# Designing a minibinder for a DUF4864 domain-containing protein

The target is a DUF4864 domain-containing protein from Cyanophyceae.

Target sequence: MYISEHDKMLIRQLIENQLQAFQANDLATALSLTSPKIQHEFTPPEFSQIISDKYGALLKPRSVMFRGFTLVNNFPALIAMIMDREGNLVKVIFIVQHQQDYSWRVHGYELAGINEKIV

Starting binder sequence: MTEEEIREYIESLKDGLKKAAEELGGDLQIIIYMPEDLKSEKEIEATKEAVEELAKELKKEVESYKLEIKPDYAILNVKWKGPDKHPPKDEL

The predicted pose of the binder on its target:
């Protein structure tokens, strides 16, 4: 599978935007940046609760380090390491989905040792 | 945040960044988050200085770096010396 350097830039910007929305407690924006499947499954408070319960490293991290791209079930995915609020390092894979309008949306997250997507 | 708190926060990232680089390998784009928008010239300069000091600490191991300061965070792109010896097997 090929991902252009432009698409890689757009995907990194997408993830940056979602993390900024979480930092600002802007739950509606954070949810709006997800795939249609996720947007139809959750209200913003429900989405926030799932992130808090299962993916807490995404909330107010100290740092996020993007490495590069891979595939997860044929979706492009960004490999990252996050230093969470307490200073712990957590490996995160951001699964993304290309939209018919050429935009990108967040389709799921995988943490080290966790085989779960947001559905 | 005070200038001292900004510097301490950025310094706390150093050991974790080195550990992350060893685990991931390769070139990294690093986002460093601040708790508040940078509103004063003094706060912006303190953030730049702290991130530059972090980058200087990494300079012993990097070929180059590029730093961008934004209101809520800084972005540091790092290019390591020599070829990447730890590429993920399934990297695109």
């Amino acid at each position: 599978m090929y991902i252009s350097e432009h698409d890689k830039m757009l995907i990194r910007q997408l993830i940056e935007n979602q993390l900024q929305a979480f930092q600002a407690n802007d739950l509606a924006t954070a949810l709006s940046l997800t795939s249609p499947k996720i947007q139809h499954e959750f209200t913003p408070p429900e989405f926030s609760q799932i992130i808090s319960d299962k993916y807490g490293a995404l909330l107010k991290p100290r740092s996020v380090m993007f490495r590069g791209f891979t595939l997860v079930n044929n979706f492009p995915a960004l490999i990252a390491m996050i230093m969470d609020r307490e200073g712990n390092l957590v490996k995160v894979i951001f699964i993304v989905q290309h939209q018919q309008d050429y935009s990108w949306r967040v389709h799921g997250y995988e943490l080290a040792g966790i085989n779960e997507k947001i559905v | 945040m005070t200038e001292e708190e900004i510097r301490e926060y950025i310094e706390s990232l150093k050991d974790g960044l080195k550990k992350a680089a060893e685990e991931l390998g390769g070139d990294l784009q690093i986002i460093i988050y601040m708790p508040e928008d940078l509103k004063s010239e003094k706060e912006i300069e303190a953030t730049k200085e702290a991130v530059e000091e972090l980058a200087k600490e990494l300079k012993k191991e990097v070929e180059s770096y590029k730093l961008e300061i934004k209101p809520d965070y800084a972005i540091l792109n790092v290019k390591w010396k020599g070829p990447d010896k730890h590429p993920p097997k399934d990297e695109l």

All structures here are computed rather than measured, as is every verdict on whether an edit strengthens, weakens or maintains binding.

## Design 1

The edit is M to R at position 34, in the binder's first strand, where methionine makes no lasting contact with the target. Predicted affinity is essentially unchanged, and the starting design remains the running best. Arginine finds no partner either, which probably explains the indifference.

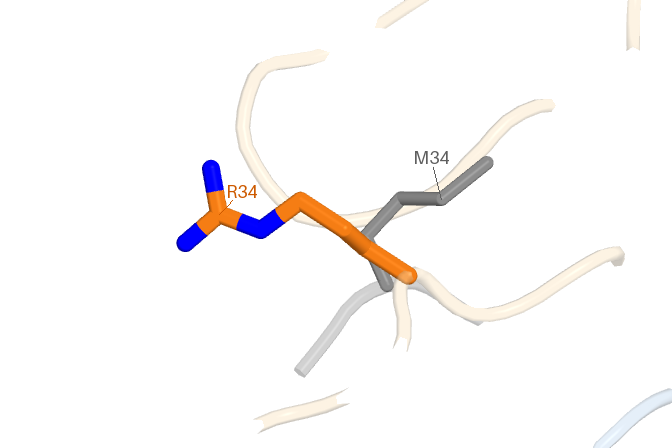
M to R at position 34, with the old side chain gray and the new one orange; target residues, blue in these close-ups, are too distant to appear. Dashes in these pictures mark polar contacts in a single prediction; some don't hold up in repeat predictions, and the text doesn't count them.

## Design 2

In the same strand, the edit is I to W at position 30, where isoleucine rests against target M65. Predicted affinity falls, and the edit is dropped. Tryptophan keeps M65 and hydrogen-bonds to target S63, but binder L17 loses M65 and binder I31 loses its backbone bond to S63. The bulky ring may crowd its neighbours.

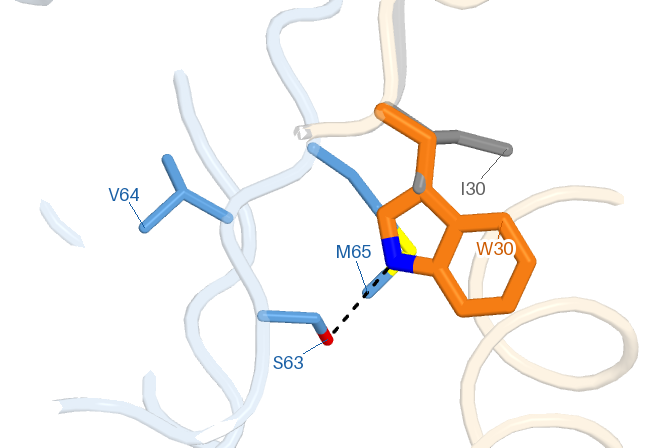
I to W at position 30, beside target S63, V64 and M65.

## Design 3

The edit is L to F at position 24, in the first helix. Leucine lies against target R67 and M81, its backbone hydrogen-bonded to R67. Predicted affinity rises, making this the running best. Phenylalanine touches the same residues, though without that bond in this model. Its broad, flat ring plausibly covers the methionine and the arginine's hydrocarbon stem better.

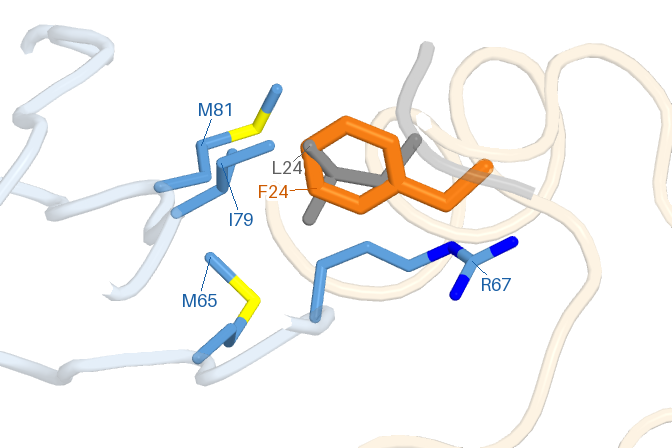
L to F at position 24, with target M65, R67, I79 and M81.

## Design 4

The edits are Y to F at position 33 and E to Q at position 43. The first-strand tyrosine touches target Q23, P61 and R62 and pairs with R62's backbone; the second-helix glutamate has no steady contact. Predicted affinity rises, and both edits join the running best. Binder F33 keeps tyrosine's contacts and adds target L19, while Q43 stays clear. Losing the hydroxyl may suit that nonpolar neighbour, but neither edit can be credited alone.

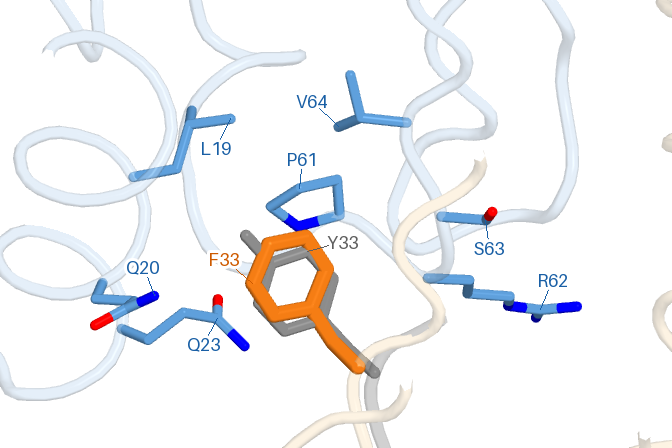
Y to F at position 33, among target L19, Q23, P61 and R62.

## Design 5

The edit is K to Y at position 60, a loop site with no persistent target contact. Predicted affinity rises again, and this becomes the running best. Tyrosine also stays off the target. Elsewhere, binder E23 forms a salt bridge with target K91, F24 reaches target F66 and N77 hydrogen-bonds to target E16, while other contacts lapse. Any effect is presumably indirect.

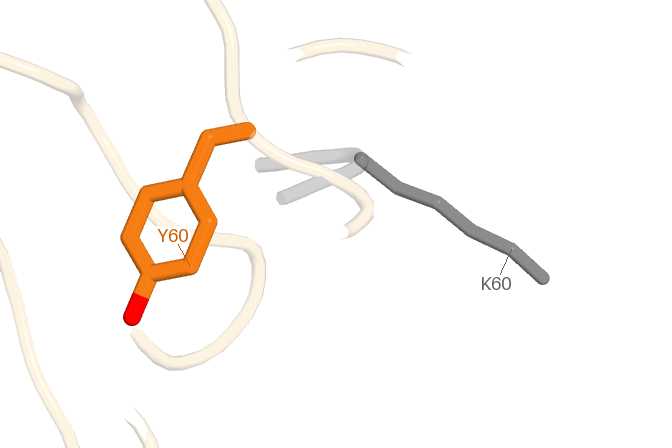
K to Y at position 60, the old binder overlaid on the new pose, with no target residue in range.

## Design 6

The edits are L to A at position 17 and Q to F at position 29. The helix leucine touches target M65. The strand glutamine hydrogen-bonds to target R12, lies against R12 and F66, and pairs with F66's backbone. Predicted affinity holds steady, so neither edit is kept. Alanine still reaches M65, and phenylalanine preserves everything but the bond to R12, which appears dispensable.

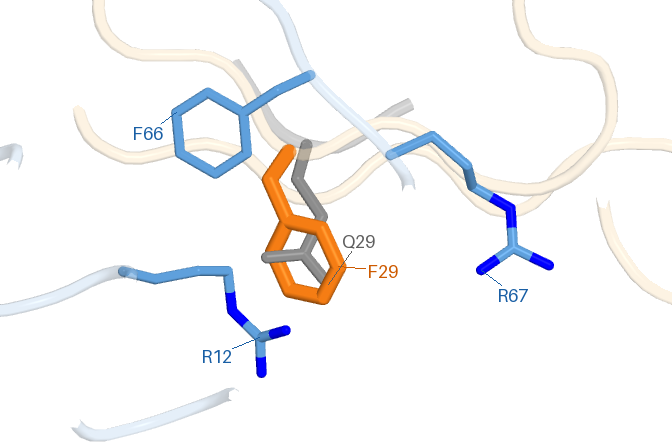
Q to F at position 29, near target R12, F66 and R67.

## Design 7

The edits are F to Y at position 33, which contacts target L19, Q23 and P61, and E to V at position 91, a tail residue hydrogen-bonded to target T70. Predicted affinity falls, and the running best stands. Tyrosine trades L19 for target R62. Valine rests on T70 and bonds to target F69 through the backbone. Either lost interaction could contribute.

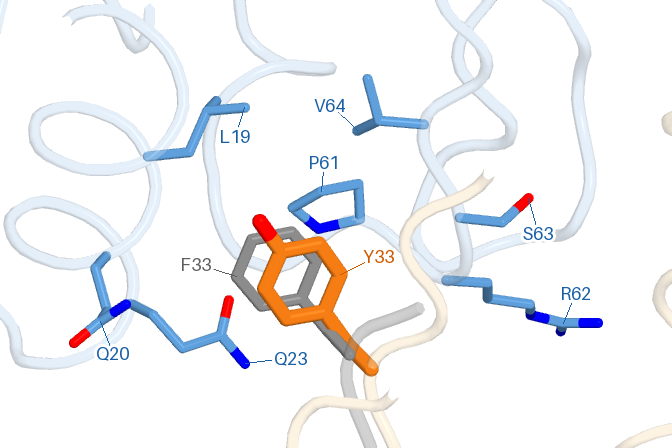
F to Y at position 33, facing target L19, Q23, P61 and R62.

## Design 8

Here Q to P at position 29 accompanies F to Y at position 33. The glutamine engages target R12 and F66, and the phenylalanine target L19, Q23 and P61. Predicted affinity stays level, and both are set aside. Proline loses R12 but keeps the backbone bond to F66, presumably through its carbonyl. Tyrosine again loses L19, so that loss need not be costly.

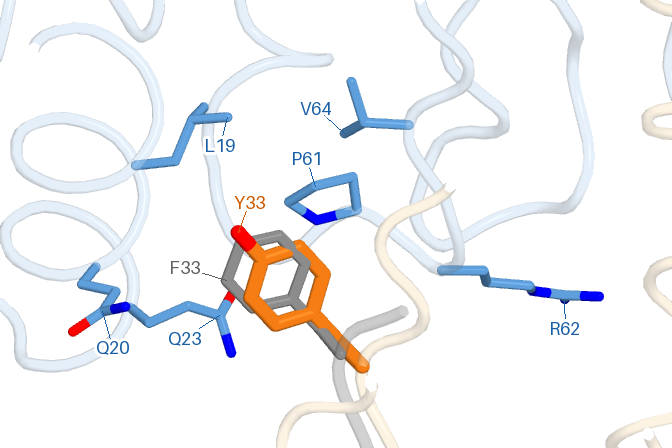
F to Y at position 33, with target L19, Q23 and P61 nearby.

## Design 9

The edits are L to F at position 17, against target M65, and F to M at position 33, against target L19, Q23 and P61. Predicted affinity hardly moves, leaving the running best in place. Binder F17 adds target S63, while M33 gives up L19 but retains the backbone pairing with target R62. An aromatic ring seems optional at position 33.

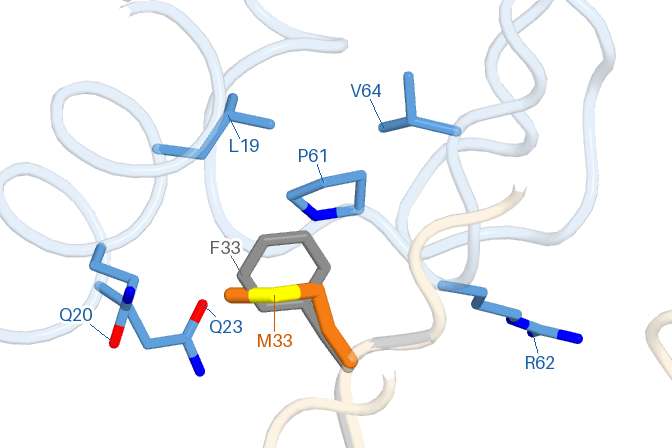
F to M at position 33, alongside target L19, Q23 and P61.

## Design 10

The edits are L to W at position 17, which touches target M65, and I to Y at position 31. This first-strand isoleucine lies on target E16 and F66 and pairs with V64's backbone. Predicted affinity falls, and the pair is discarded. Tryptophan hydrogen-bonds to target S63 and tyrosine to E16, but binder F24 loses target M65 and F66. The added bulk may disturb existing packing.

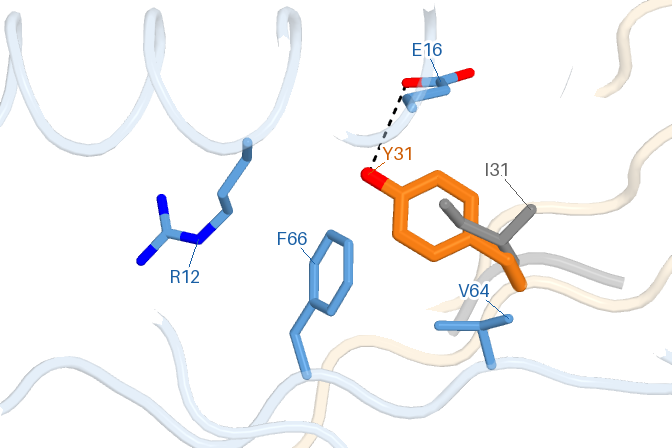
I to Y at position 31, with target R12, E16, V64 and F66.

## Design 11

The first helix receives L to H at position 13 and G to A at position 16. Leucine contacts target R62 and S63; glycine only grazes target M65, M81, M83 and L89. Predicted affinity falls, so neither is retained. Histidine hydrogen-bonds to S63 and leaves R62, and both new residues meet M83. Burying a polar ring or wedging in a methyl group could be responsible.

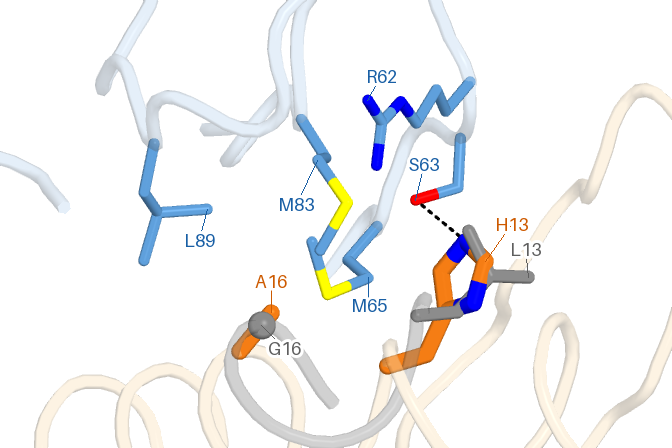
L to H at position 13 and G to A at position 16, near target R62, S63, M65, M83 and L89.

## Design 12

The edits are F to G at position 24, which covers target M65, F66 and R67, and I to L at position 31, which sits on target E16 and F66. Predicted affinity falls sharply, and both are rejected. The binder shifts: glycine merely brushes R67, and leucine's backbone pairs with F66 instead of target V64. Losing the ring is a plausible cause, though the edits are not separated.

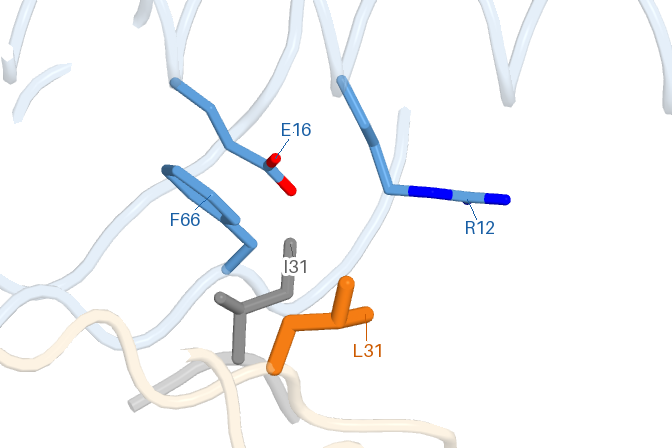
I to L at position 31, the old binder overlaid on the new pose, with target R12, E16 and F66.

## Design 13

The edits are N to Q at position 77, in the third strand, and E to K at position 91. The old residues hydrogen-bond to target E16 and T70, respectively. Predicted affinity is about the same, and the running best is retained. Glutamine maintains the E16 bond, while lysine just skims target F69, suggesting that the T70 bond matters little.

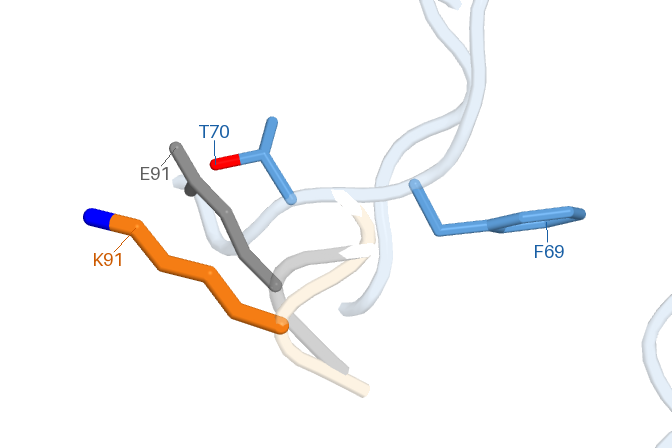
E to K at position 91, beside target F69 and T70.

## Design 14

The edit is I to H at position 75, a third-strand residue resting on target Q20. Predicted affinity shows no real change, so isoleucine stays. Histidine keeps Q20 and adds a hydrogen bond to target E16, which may only repay the cost of displacing water.

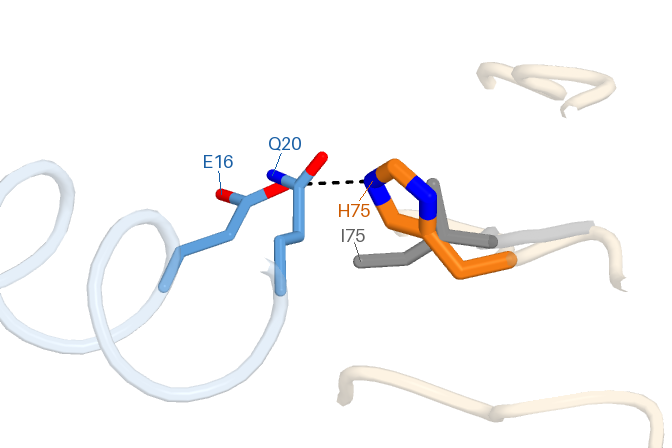
I to H at position 75, with target E16 and Q20.

## Design 15

The edit is L to W at position 92, the binder's C-terminus. Leucine nestles among target I3, F69, T70, L71 and P76, its backbone bonded to target K8. Predicted affinity is preserved, and the edit is not adopted. Tryptophan loses P76 and K8 but keeps the rest, so this patch apparently accepts either hydrophobic residue.

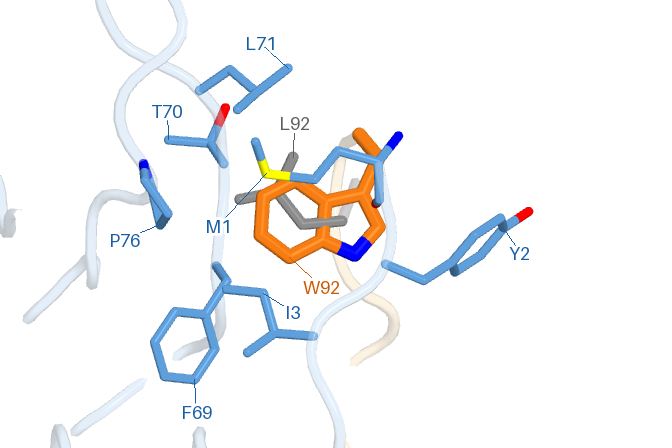
L to W at position 92, the old binder overlaid on the new pose, with target I3, F69, T70, L71 and P76.

## Design 16

The edit is I to R at position 30, where isoleucine contacts target M65. Predicted affinity falls steeply, and the running best stands. Arginine touches target F66 instead, the binder shifts, and its A20 also loses M65. A long, charged side chain probably fits poorly where helix and strand share this nonpolar surface.

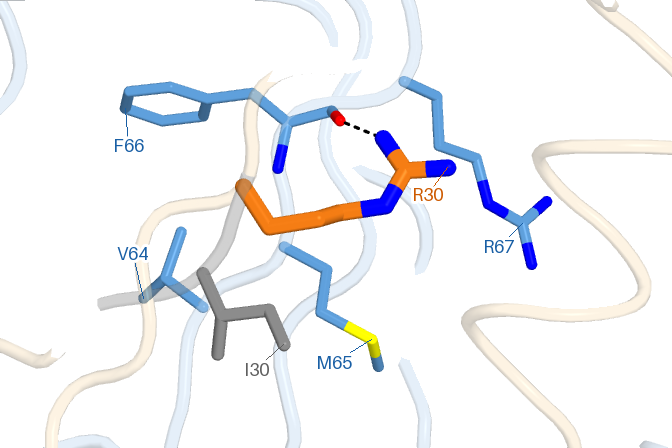
I to R at position 30, near target V64, M65, F66 and R67.

## Design 17

The edit is Y to R at position 9, where the first-helix tyrosine leans on target R62. Predicted affinity is little altered, and tyrosine is kept. Arginine still touches R62 despite their like charges, perhaps because water screens the repulsion.

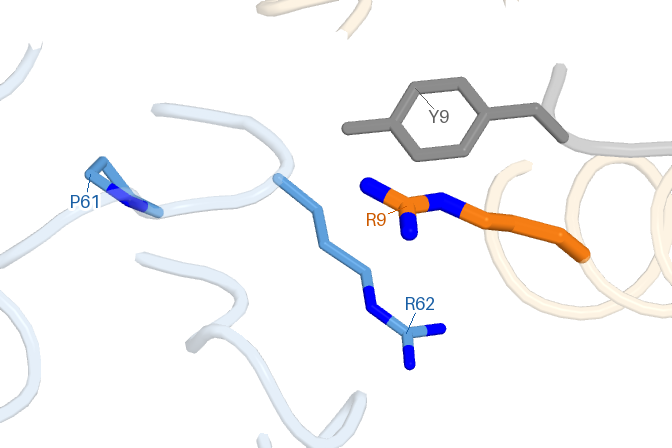
Y to R at position 9, next to target P61 and R62.

## Design 18

The edit is I to G at position 31, where isoleucine covers target E16 and F66. Predicted affinity falls, and the edit is abandoned. Glycine keeps the backbone pairing with target V64 but loses the side-chain packing, and may loosen the strand. Backbone pairing alone seems insufficient here.

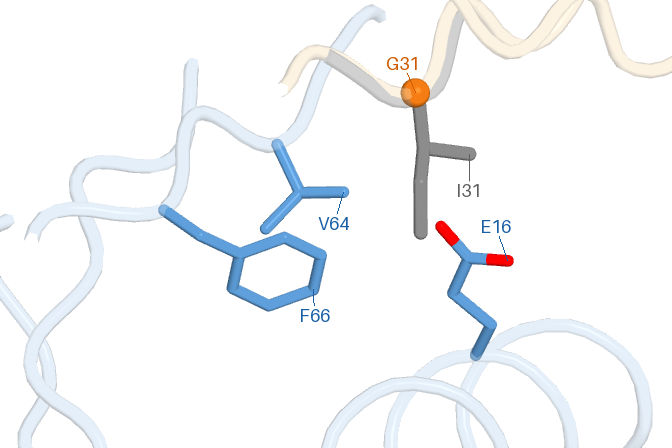
I to G at position 31, with target E16, V64 and F66.

## What the predictions favor

Design 5 is the best overall, with a confidently modelled interface and much higher predicted affinity than the start. It carries L to F at position 24, Y to F at position 33, E to Q at position 43 and K to Y at position 60.

Final binder sequence: MTEEEIREYIESLKDGLKKAAEEFGGDLQIIIFMPEDLKSEKQIEATKEAVEELAKELKYEVESYKLEIKPDYAILNVKWKGPDKHPPKDEL

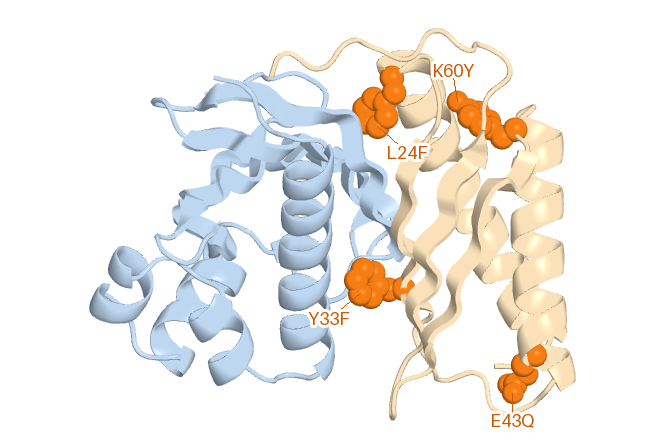
The final complex, with the target pale blue, the binder pale orange and the changed side chains as orange spheres.

The predictions favor a binder strand whose backbone pairs, at positions 29, 31 and 33, with target F66, V64 and R62. Compact hydrophobic side chains support it: isoleucine at 30 against target M65, and at 31 against target E16 and F66. The neighbouring helix does best with phenylalanine at 24, over target M65, F66 and R67, and with L13 and G16 left together as they are.

Binder positions 9, 29, 33, 75 and 92 tolerate the alternatives tried in at least some combinations, with 92 tested only as a hydrophobic residue. The benefit of tyrosine at 60 has no direct contact to explain it. The models argue against bulk or positive charge at 30, removing the side chain at 31, and trading established packing for extra hydrogen bonds to target S63.